# Fitting a nanobody to the loops and helices of a PAS domain

How does a binder grip a surface rich in glycine and acidic residues? Glycine offers no side chain to hold, and carboxylates and exposed backbone already have good partners in water. That is the problem at this site, made mostly of loops and helices, on a PAS domain-containing protein from an unclassified Sinorhizobium. Every structure and outcome here is computed by a prediction model, and none is measured.

The target: MAVETLPTMTDCAAPNGEPVYRSQQLRELLGYNLEELDGGGKSRLDGTLDAGVHPHDLAGAKERYAHSLATGEPYGRKHRLGRFDGEYRWVETRAAAMRDETATIVQWNVICPDIGGEVPTHAALA

The starting nanobody: QVQLQESGGGLVQAGGSLRLSCAASGNTFSTARMGWYRQAPGKEREFVAAIIWGRITKYADSVKGRFTISRDNAKNTVYLQMNSLKPEDTAVYYCASSYSFYWGQGTQVTVSS

Predicted complex (target, then binder):
């Protein structure tokens, strides 16, 4: 059986960047579904980033995402993403706008494949 | 920076209960995900439970139905209620935030048969 490199960790997002669909593999990695973020006082996008992105990567990821949303330009960034059991994994998140016949953005297609590598944990005892 | 302080460990008979507490200081970003891990002698540290945004809970299979994680947002404190304890639950229990990035010093739980 050929192992295809299909993107299995994906979101589809509205033009404003809010996820409206999240693939099963990404839901399983993160440990929650999109609707569980609703009602928590944050948007789905902010909730996903704040809870999942490594603290040292977060500000850069937010800034680059905001730039892409404002300009329509593709997004691409390597960052650490937390798995539900506490391990961070390196991913390379890419997002591209899908446009209709009038060049209006109708959705964003987002992938975040695991690119491997270990992420050191902070020592608990000092 | 985040500071985590565990308490509530101790010696308990099998079948008994303990409640661990973890008081956290830090911004809401740093404490959006809080969790408990444990390490028994000679074993690697393993995931026990996590709470995300104060309401989404996850558990290791070995503790489901016996342990309950909860959070008091006003006190920024996370709890692990441990019921029906077994000798194999004996370990040092660590509180962690931002998944496994910030850790407390640990609290010993010993379950005698």
């Amino acid at each position: 059986m050929a192992v295809e490199t299909l993107p299995t960790m994906t979101d589809c997002a509205a033009p404003n960047g809010e996820p409206v669909y999240r693939s099963q593999q990404l839901r399983e990695l993160l440990g929650y579904n999109l609707e569980e973020l609703d009602g928590g006082g944050k948007s789905r996008l902010d909730g996903t980033l704040d809870a999942g992105v490594h603290p040292h990567d977060l500000a850069g990821a937010k800034e680059r995402y905001a730039h892409s949303l404002a300009t329509g330009e593709p997004y691409g960034r390597k960052h650490r993403l937390g798995r539900f059991d506490g391990e961070y994994r390196w991913v390379e998140t890419r997002a591209a706008a899908m446009r209709d016949e009038t060049a209006t953005i109708v959705q964003w297609n987002v992938i975040c494949p695991d690119i491997g590598g270990e992420v050191p944990t902070h020592a608990a005892l000092a | 920076q985040v500071q985590l302080q565990e308490s509530g460990g101790g010696l308990v008979q099998a079948g008994g209960s303990l409640r661990l507490s973890c008081a956290a200081s830090g911004n809401t970003f740093s404490t959006a995900r809080m969790g408990w891990y444990r390490q028994a002698p000679g074993k690697e540290r393993e995931f026990v439970a996590a709470i995300i945004w104060g309401r989404i809970t996850k558990y290791a299979d070995s503790v489901k139905g016996r342990f309950t994680i909860s959070r008091d947002n006003a006190k920024n404190t996370v709890y692990l209620q441990m019921n029906s304890l077994k000798p194999e639950d004996t370990a040092v229990y660590y509180c962690a935030s931002s998944y496994s990035f910030y850790w407390g010093q640990g609290t010993q739980v010993t379950v005698s048969s």

Numbering is sequential along each chain and follows no antibody scheme. Each step makes one change to the parent sequence, meaning the best nanobody so far.

## F29→N

The binder's F29, in CDR1, only grazes target D50. What consequence does F29→N have for binding?

Essentially none is predicted, and the parent sequence stays. N29 brushes target K42, and a backbone-to-backbone hydrogen bond between binder S100 and target G86 disappears. The ring probably contributes little.

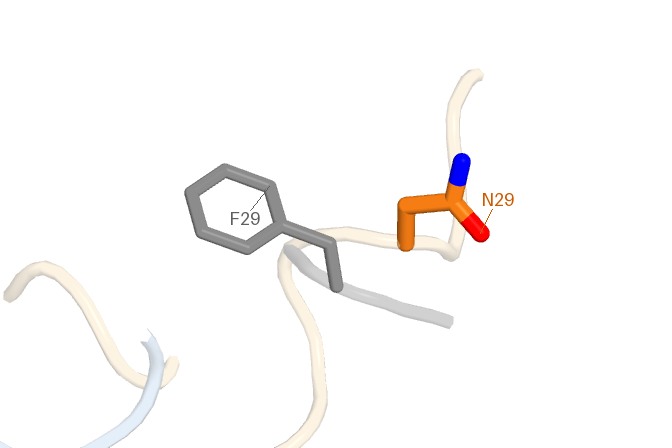
F29→N, with the old side chain gray and the new one orange; target residues, blue in close-ups, are too distant to draw here. Here and below, any dashes link polar atoms that lie close in one sampled model; the text follows the consensus of the predictions, so the two can differ.

## R33→D

Also in CDR1, R33 hydrogen-bonds to the backbone of target F84. Does R33→D give the target a stronger partner?

No, a weaker one is predicted, and the model cannot place the binder reliably. Aspartate cannot donate a hydrogen bond to a backbone carbonyl, and nearby target D85 may repel it.

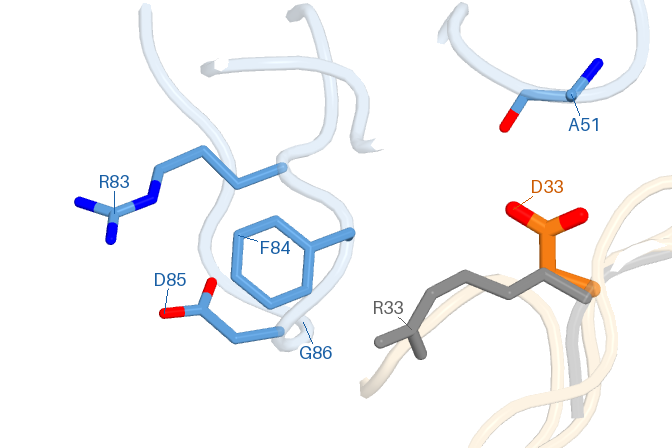
R33→D beside target R83, F84 and D85.

## R55→I

In CDR2, R55 hydrogen-bonds to the backbone of target E36. If we introduce R55→I, does binding go down?

No, predicted binding holds steady, and the parent sequence stays. I55 rests against target G39, while binder W53 gains contact with target D46. In this setting, new packing may offset the lost bond.

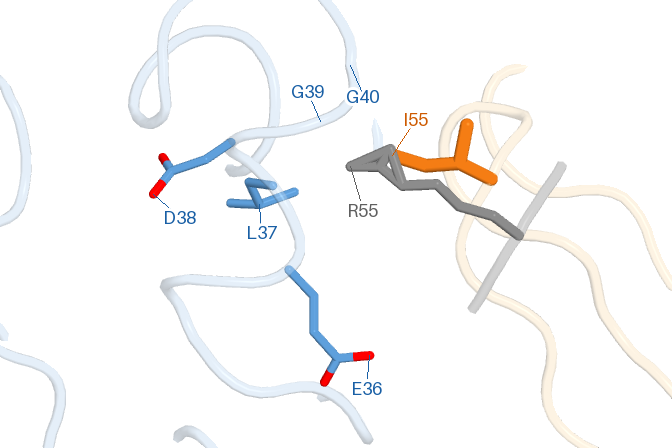
R55→I beside target E36 through G40.

## W53→I

The large CDR2 ring of W53 lies against target K42, G47, D50 and A51. Does W53→I compromise binding?

No, it is predicted to roughly match the parent sequence, which we retain. I53 keeps only target A51, and binder R55 gains a hydrogen bond to the backbone of target D38. The ring's broad contact is apparently dispensable.

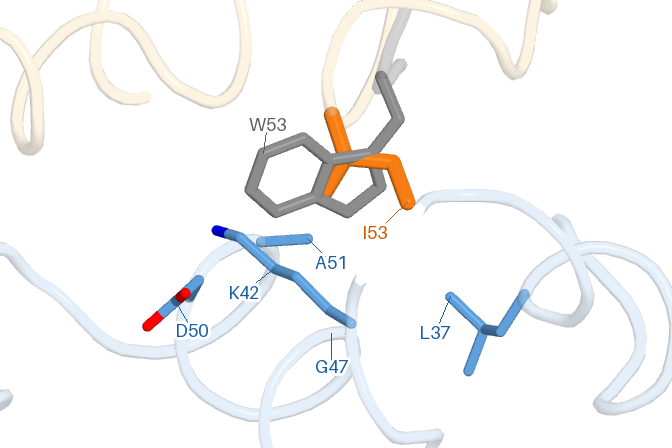
W53→I with target K42, G47, D50 and A51.

## K58→F

K58, in CDR2, touches target G31 and hydrogen-bonds to its backbone. If the parent sequence acquires K58→F, which way would binding move?

Downward, the model predicts, with no dependable arrangement of the complex. A phenyl ring has neither charge nor a hydrogen-bond donor, and either loss could matter.

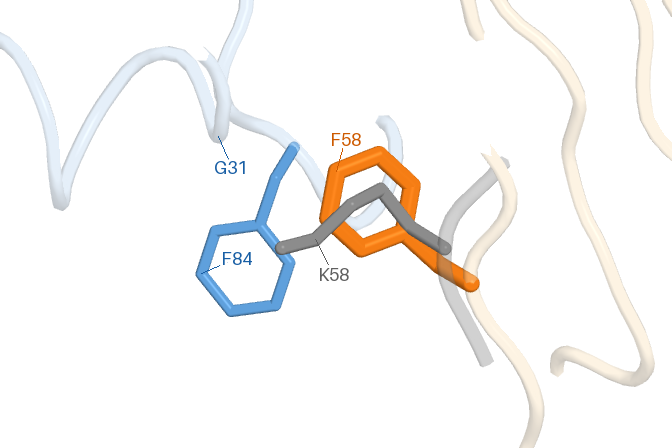
K58→F with target G31 and F84.

## A32→S

Back in CDR1, A32 sits against target A51. What does A32→S do to binding?

Predicted binding is about unchanged, so alanine stays. S32 hydrogen-bonds to the backbone of target D50, and binder R55 to that of target D38. These new bonds may only repay the cost of displacing water.

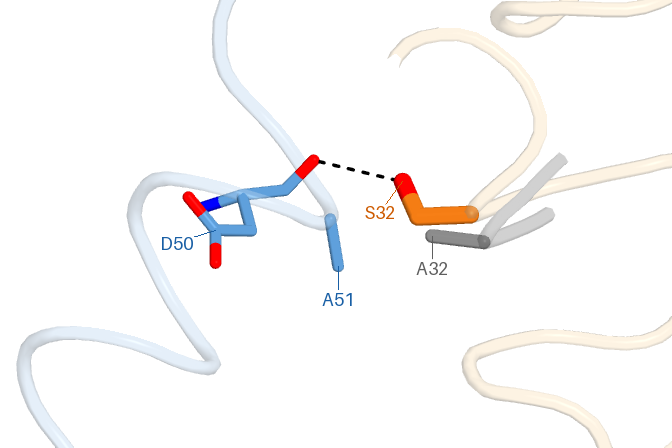
A32→S beside target D50 and A51.

## R33→L

The binder's R33 still bonds to the backbone of target F84. Would R33→L offer the target a stronger partner?

No, the prediction is a weaker one, with an uncertain docking position. Leucine carries no negative charge, so repulsion cannot explain both losses here. Its likelier shared fault with aspartate is a side chain that donates no hydrogen bond.

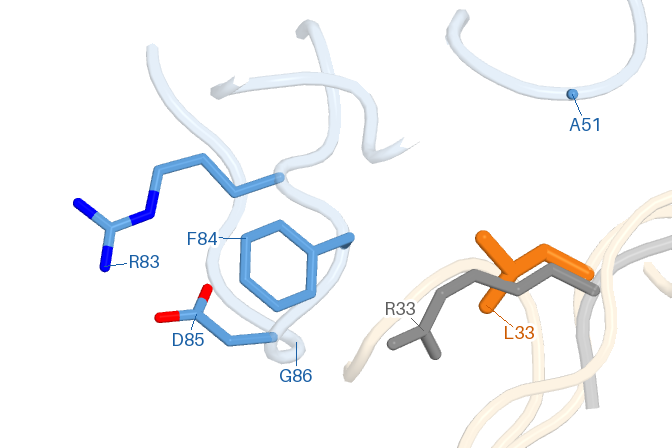
R33→L with target A51 and R83 through G86.

## Y99→P

In CDR3, Y99 hydrogen-bonds to the backbone of target A51 and contacts target A51, G52, G82, R83, G86 and Y88. So if we introduce Y99→P, does binding drop?

No, predicted binding goes up, and P99 joins the parent sequence. Proline retains only target Y88. Binder R33 shifts its hydrogen bonding from the backbone of target F84 to those of target A51 and R83, and binder S100 loses its backbone pairing with target G86. The contacts alone do not explain the gain; proline may stiffen CDR3 in a useful shape.

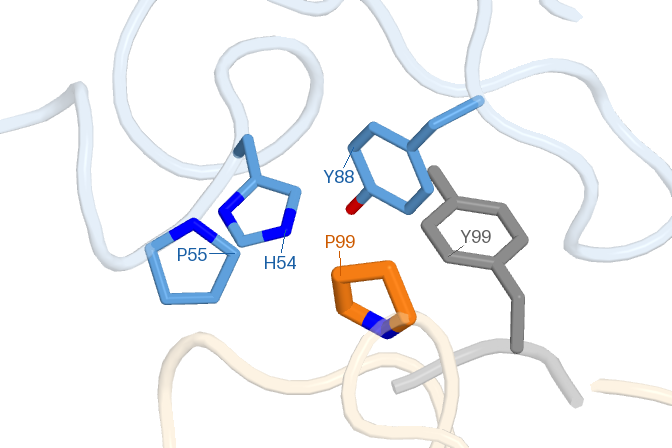
Y99→P with target H54, P55 and Y88.

## I52→L

I52, in CDR2, now makes only glancing contact with target L30, A51 and F84. Does I52→L compromise binding?

Yes, severely in the prediction, and no trustworthy complex emerges. Such light contacts hardly explain this. Isoleucine branches closer to the backbone than leucine does, and that shape may support the loop.

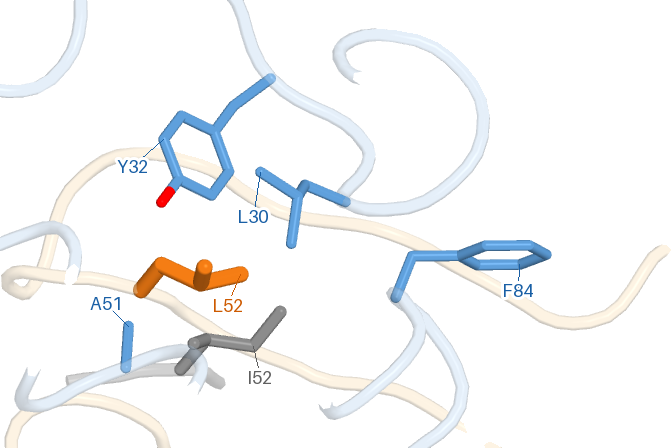
I52→L among target L30, Y32, A51 and F84.

## I52→Y

Take the same binder I52, skimming target L30, A51 and F84. Supposing we make I52→Y, which direction would binding take?

Sharply downward, by prediction, with the binder's placement unresolved. Since both an isomer and a larger ring fare badly, the position seems to need isoleucine's particular shape.

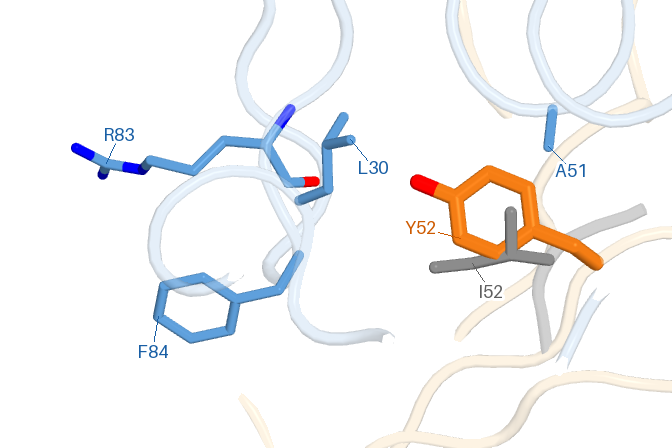
I52→Y with target L30, A51, R83 and F84.

## I56→Y

Farther along CDR2, I56 leans on target Y32. What consequence does I56→Y have?

Predicted binding becomes much weaker, and the model finds no convincing fit. Although aromatic rings can stack, tyrosine may be too bulky for the space beside target Y32.

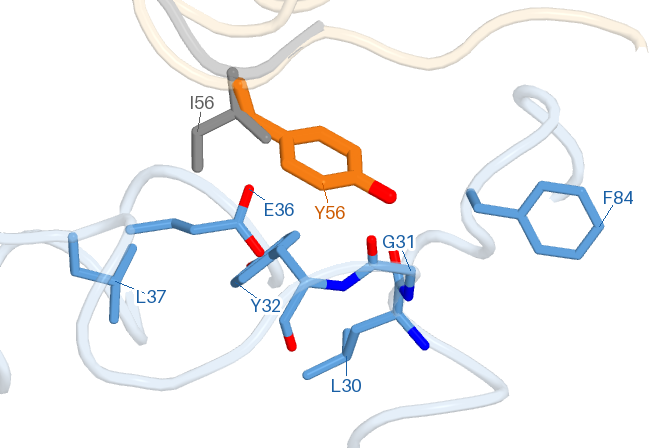
I56→Y with target Y32, E36, L37 and F84.

## T31→Y

T31, in CDR1, has no consistent contact with the target. Does T31→Y make the nanobody a stronger partner?

No, a weaker one is expected, and its position on the target is uncertain. No lost contact accounts for this, though the ring might crowd the interface or disturb CDR1.

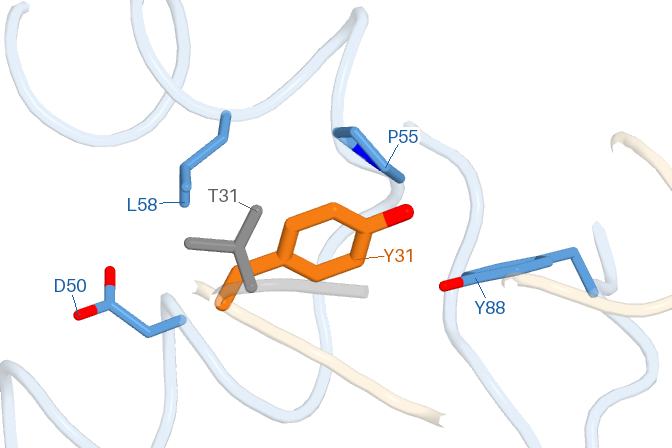
T31→Y with target D50, P55, L58 and Y88.

## W53→N

The binder's W53 now spreads across target L37, K42, G47, D50 and A51. If we introduce W53→N, does binding go down?

No, it is predicted to rise, and N53 is carried forward. Asparagine touches target G47 and hydrogen-bonds to its backbone. Shrinking to isoleucine is neutral in an earlier parent sequence, so the benefit plausibly comes from placing an amide against the backbone that glycine leaves accessible.

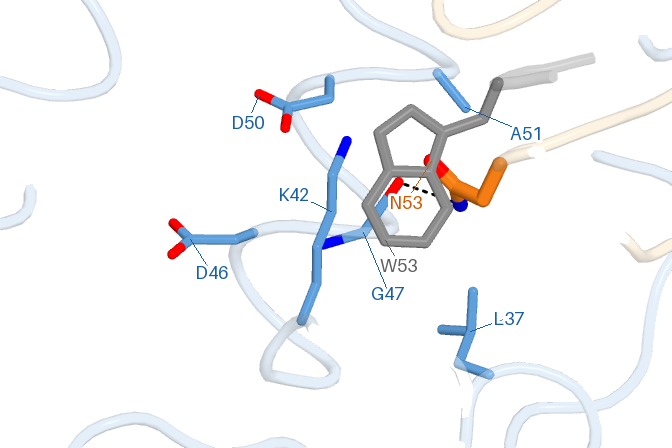
W53→N with target K42, G47, D50 and A51.

## R33→N

In this parent sequence, R33 contacts target A51 and F84 and again hydrogen-bonds to the latter's backbone. Does R33→N compromise binding?

No, it is a large predicted improvement, and we keep it. N33 hydrogen-bonds to the backbone of target D50. Binder I52 and K58 settle against target F84, and K58 forms a salt bridge with target E36. Meanwhile, binder A32, I56 and K58 let go of target D50, Y32 and G31, respectively.

Unlike aspartate and leucine, asparagine remains a donor, and being shorter than arginine it may let CDR2 close around target F84. Those other changes come before P99 and N53, however, so the comparison is imperfect.

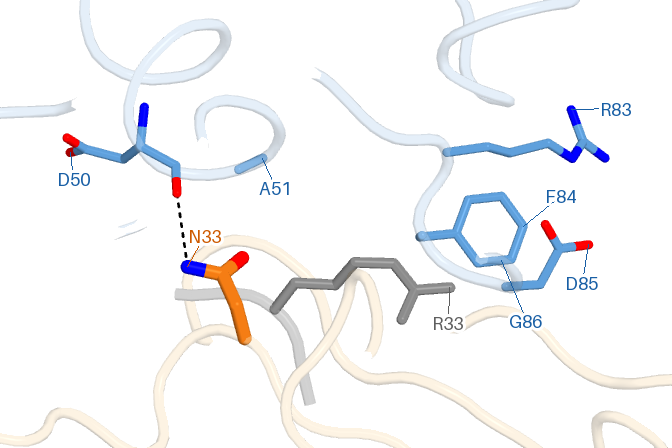
R33→N with target D50, A51 and R83 through G86.

## R55→L

The binder's R55 now hydrogen-bonds to the backbones of target E36 and D38 and touches target G40. If the parent sequence acquires R55→L, which way would binding move?

Steeply downward, the model predicts. L55 lies against target L37 and G40 but cannot make arginine's bonds. Binder S98 also loses its hydrogen bond to target F84, and binder S100 its restored backbone pairing with target G86.

New contacts from binder N33, I56 and S98 to target A51, Y32 and P55, respectively, do not compensate. Given the earlier tolerance of isoleucine, arginine seems to matter more in the rearranged interface.

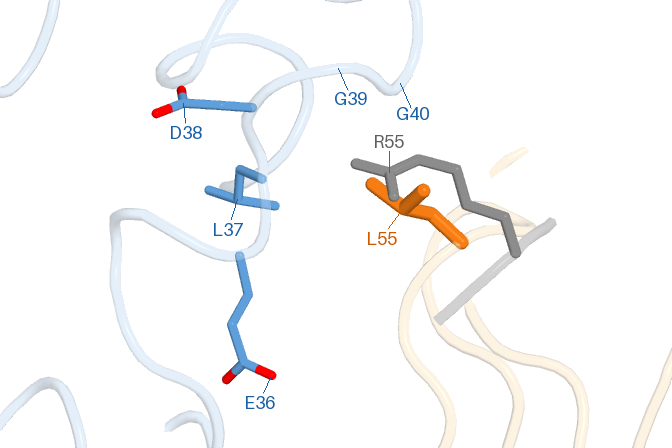
R55→L beside target E36 through G40.

## P99→Q

The binder's P99 now nestles against target G82, R83 and Y88. What does P99→Q mean for binding?

Binding is predicted to become much weaker, and the complex is poorly defined. Glutamine frees the backbone that proline restrains, which fits the idea that CDR3 benefits from being held in shape.

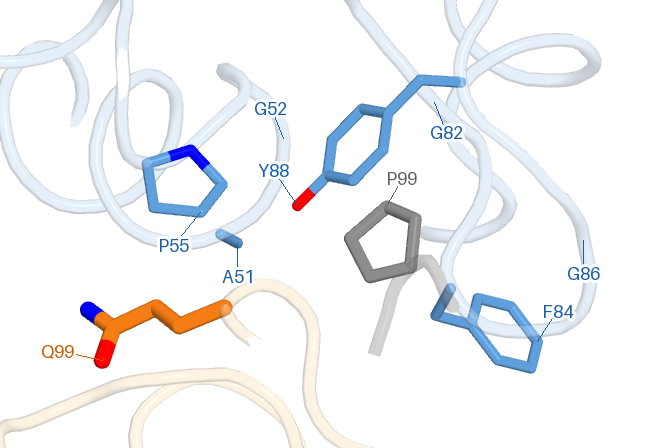
P99→Q with target G82, F84, G86 and Y88.

## R55→F

Binder R55 still holds the backbones of target E36 and D38 and rests on target G40. Does R55→F give the target a stronger partner?

No, a weaker one is predicted, so arginine stays. F55 covers target L37, G39 and G40. Binder S98 trades its bond to target F84 for contacts with target P55 and Y88, binder P99 leaves target G82, and binder S100 loses its backbone pairing with target G86. A flat ring may suit these glycines better than leucine does, but it apparently cannot replace arginine's hydrogen bonds.

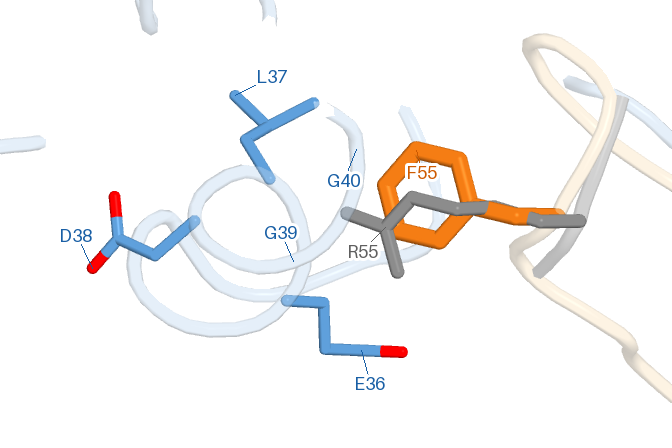
R55→F beside target E36 through G40.

## The design with R33→N, W53→N and Y99→P

The best design overall carries these three changes. It is predicted to bind far better than the start, and its interface is modelled with confidence.

Its sequence: QVQLQESGGGLVQAGGSLRLSCAASGNTFSTANMGWYRQAPGKEREFVAAIINGRITKYADSVKGRFTISRDNAKNTVYLQMNSLKPEDTAVYYCASSPSFYWGQGTQVTVSS

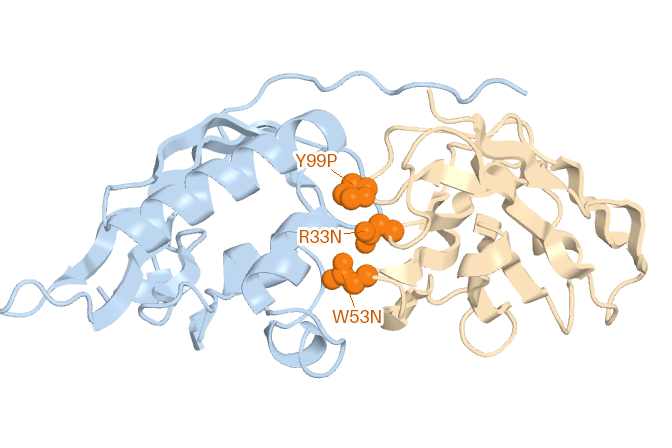
The whole final complex, with the target pale blue, the binder pale orange and the side chains that differ from the start as orange spheres.

So what does this target want? The predictions favor hydrogen-bond donors aimed at its backbone: compact amides at binder positions 33 and 53 for target D50 and G47, and arginine at 55 for target E36 and D38. They also favor lysine at binder position 58, pairing with target E36, and proline at 99, against target G82, R83 and Y88.

In the modelled complex, binder F47, A50, I52 and K58 surround target F84, while binder Y37, S98 and S100 bond to the backbone of the same loop. Binder F101 and W103 pair with the backbone around target H122, although no step tests those positions.

The predictions argue against aspartate or leucine at binder position 33, aromatic rings at 31, 56 or 58, and hydrophobic replacements at 55 once the interface has rearranged. They favor keeping isoleucine at 52 and 56, with even leucine a costly substitute at 52.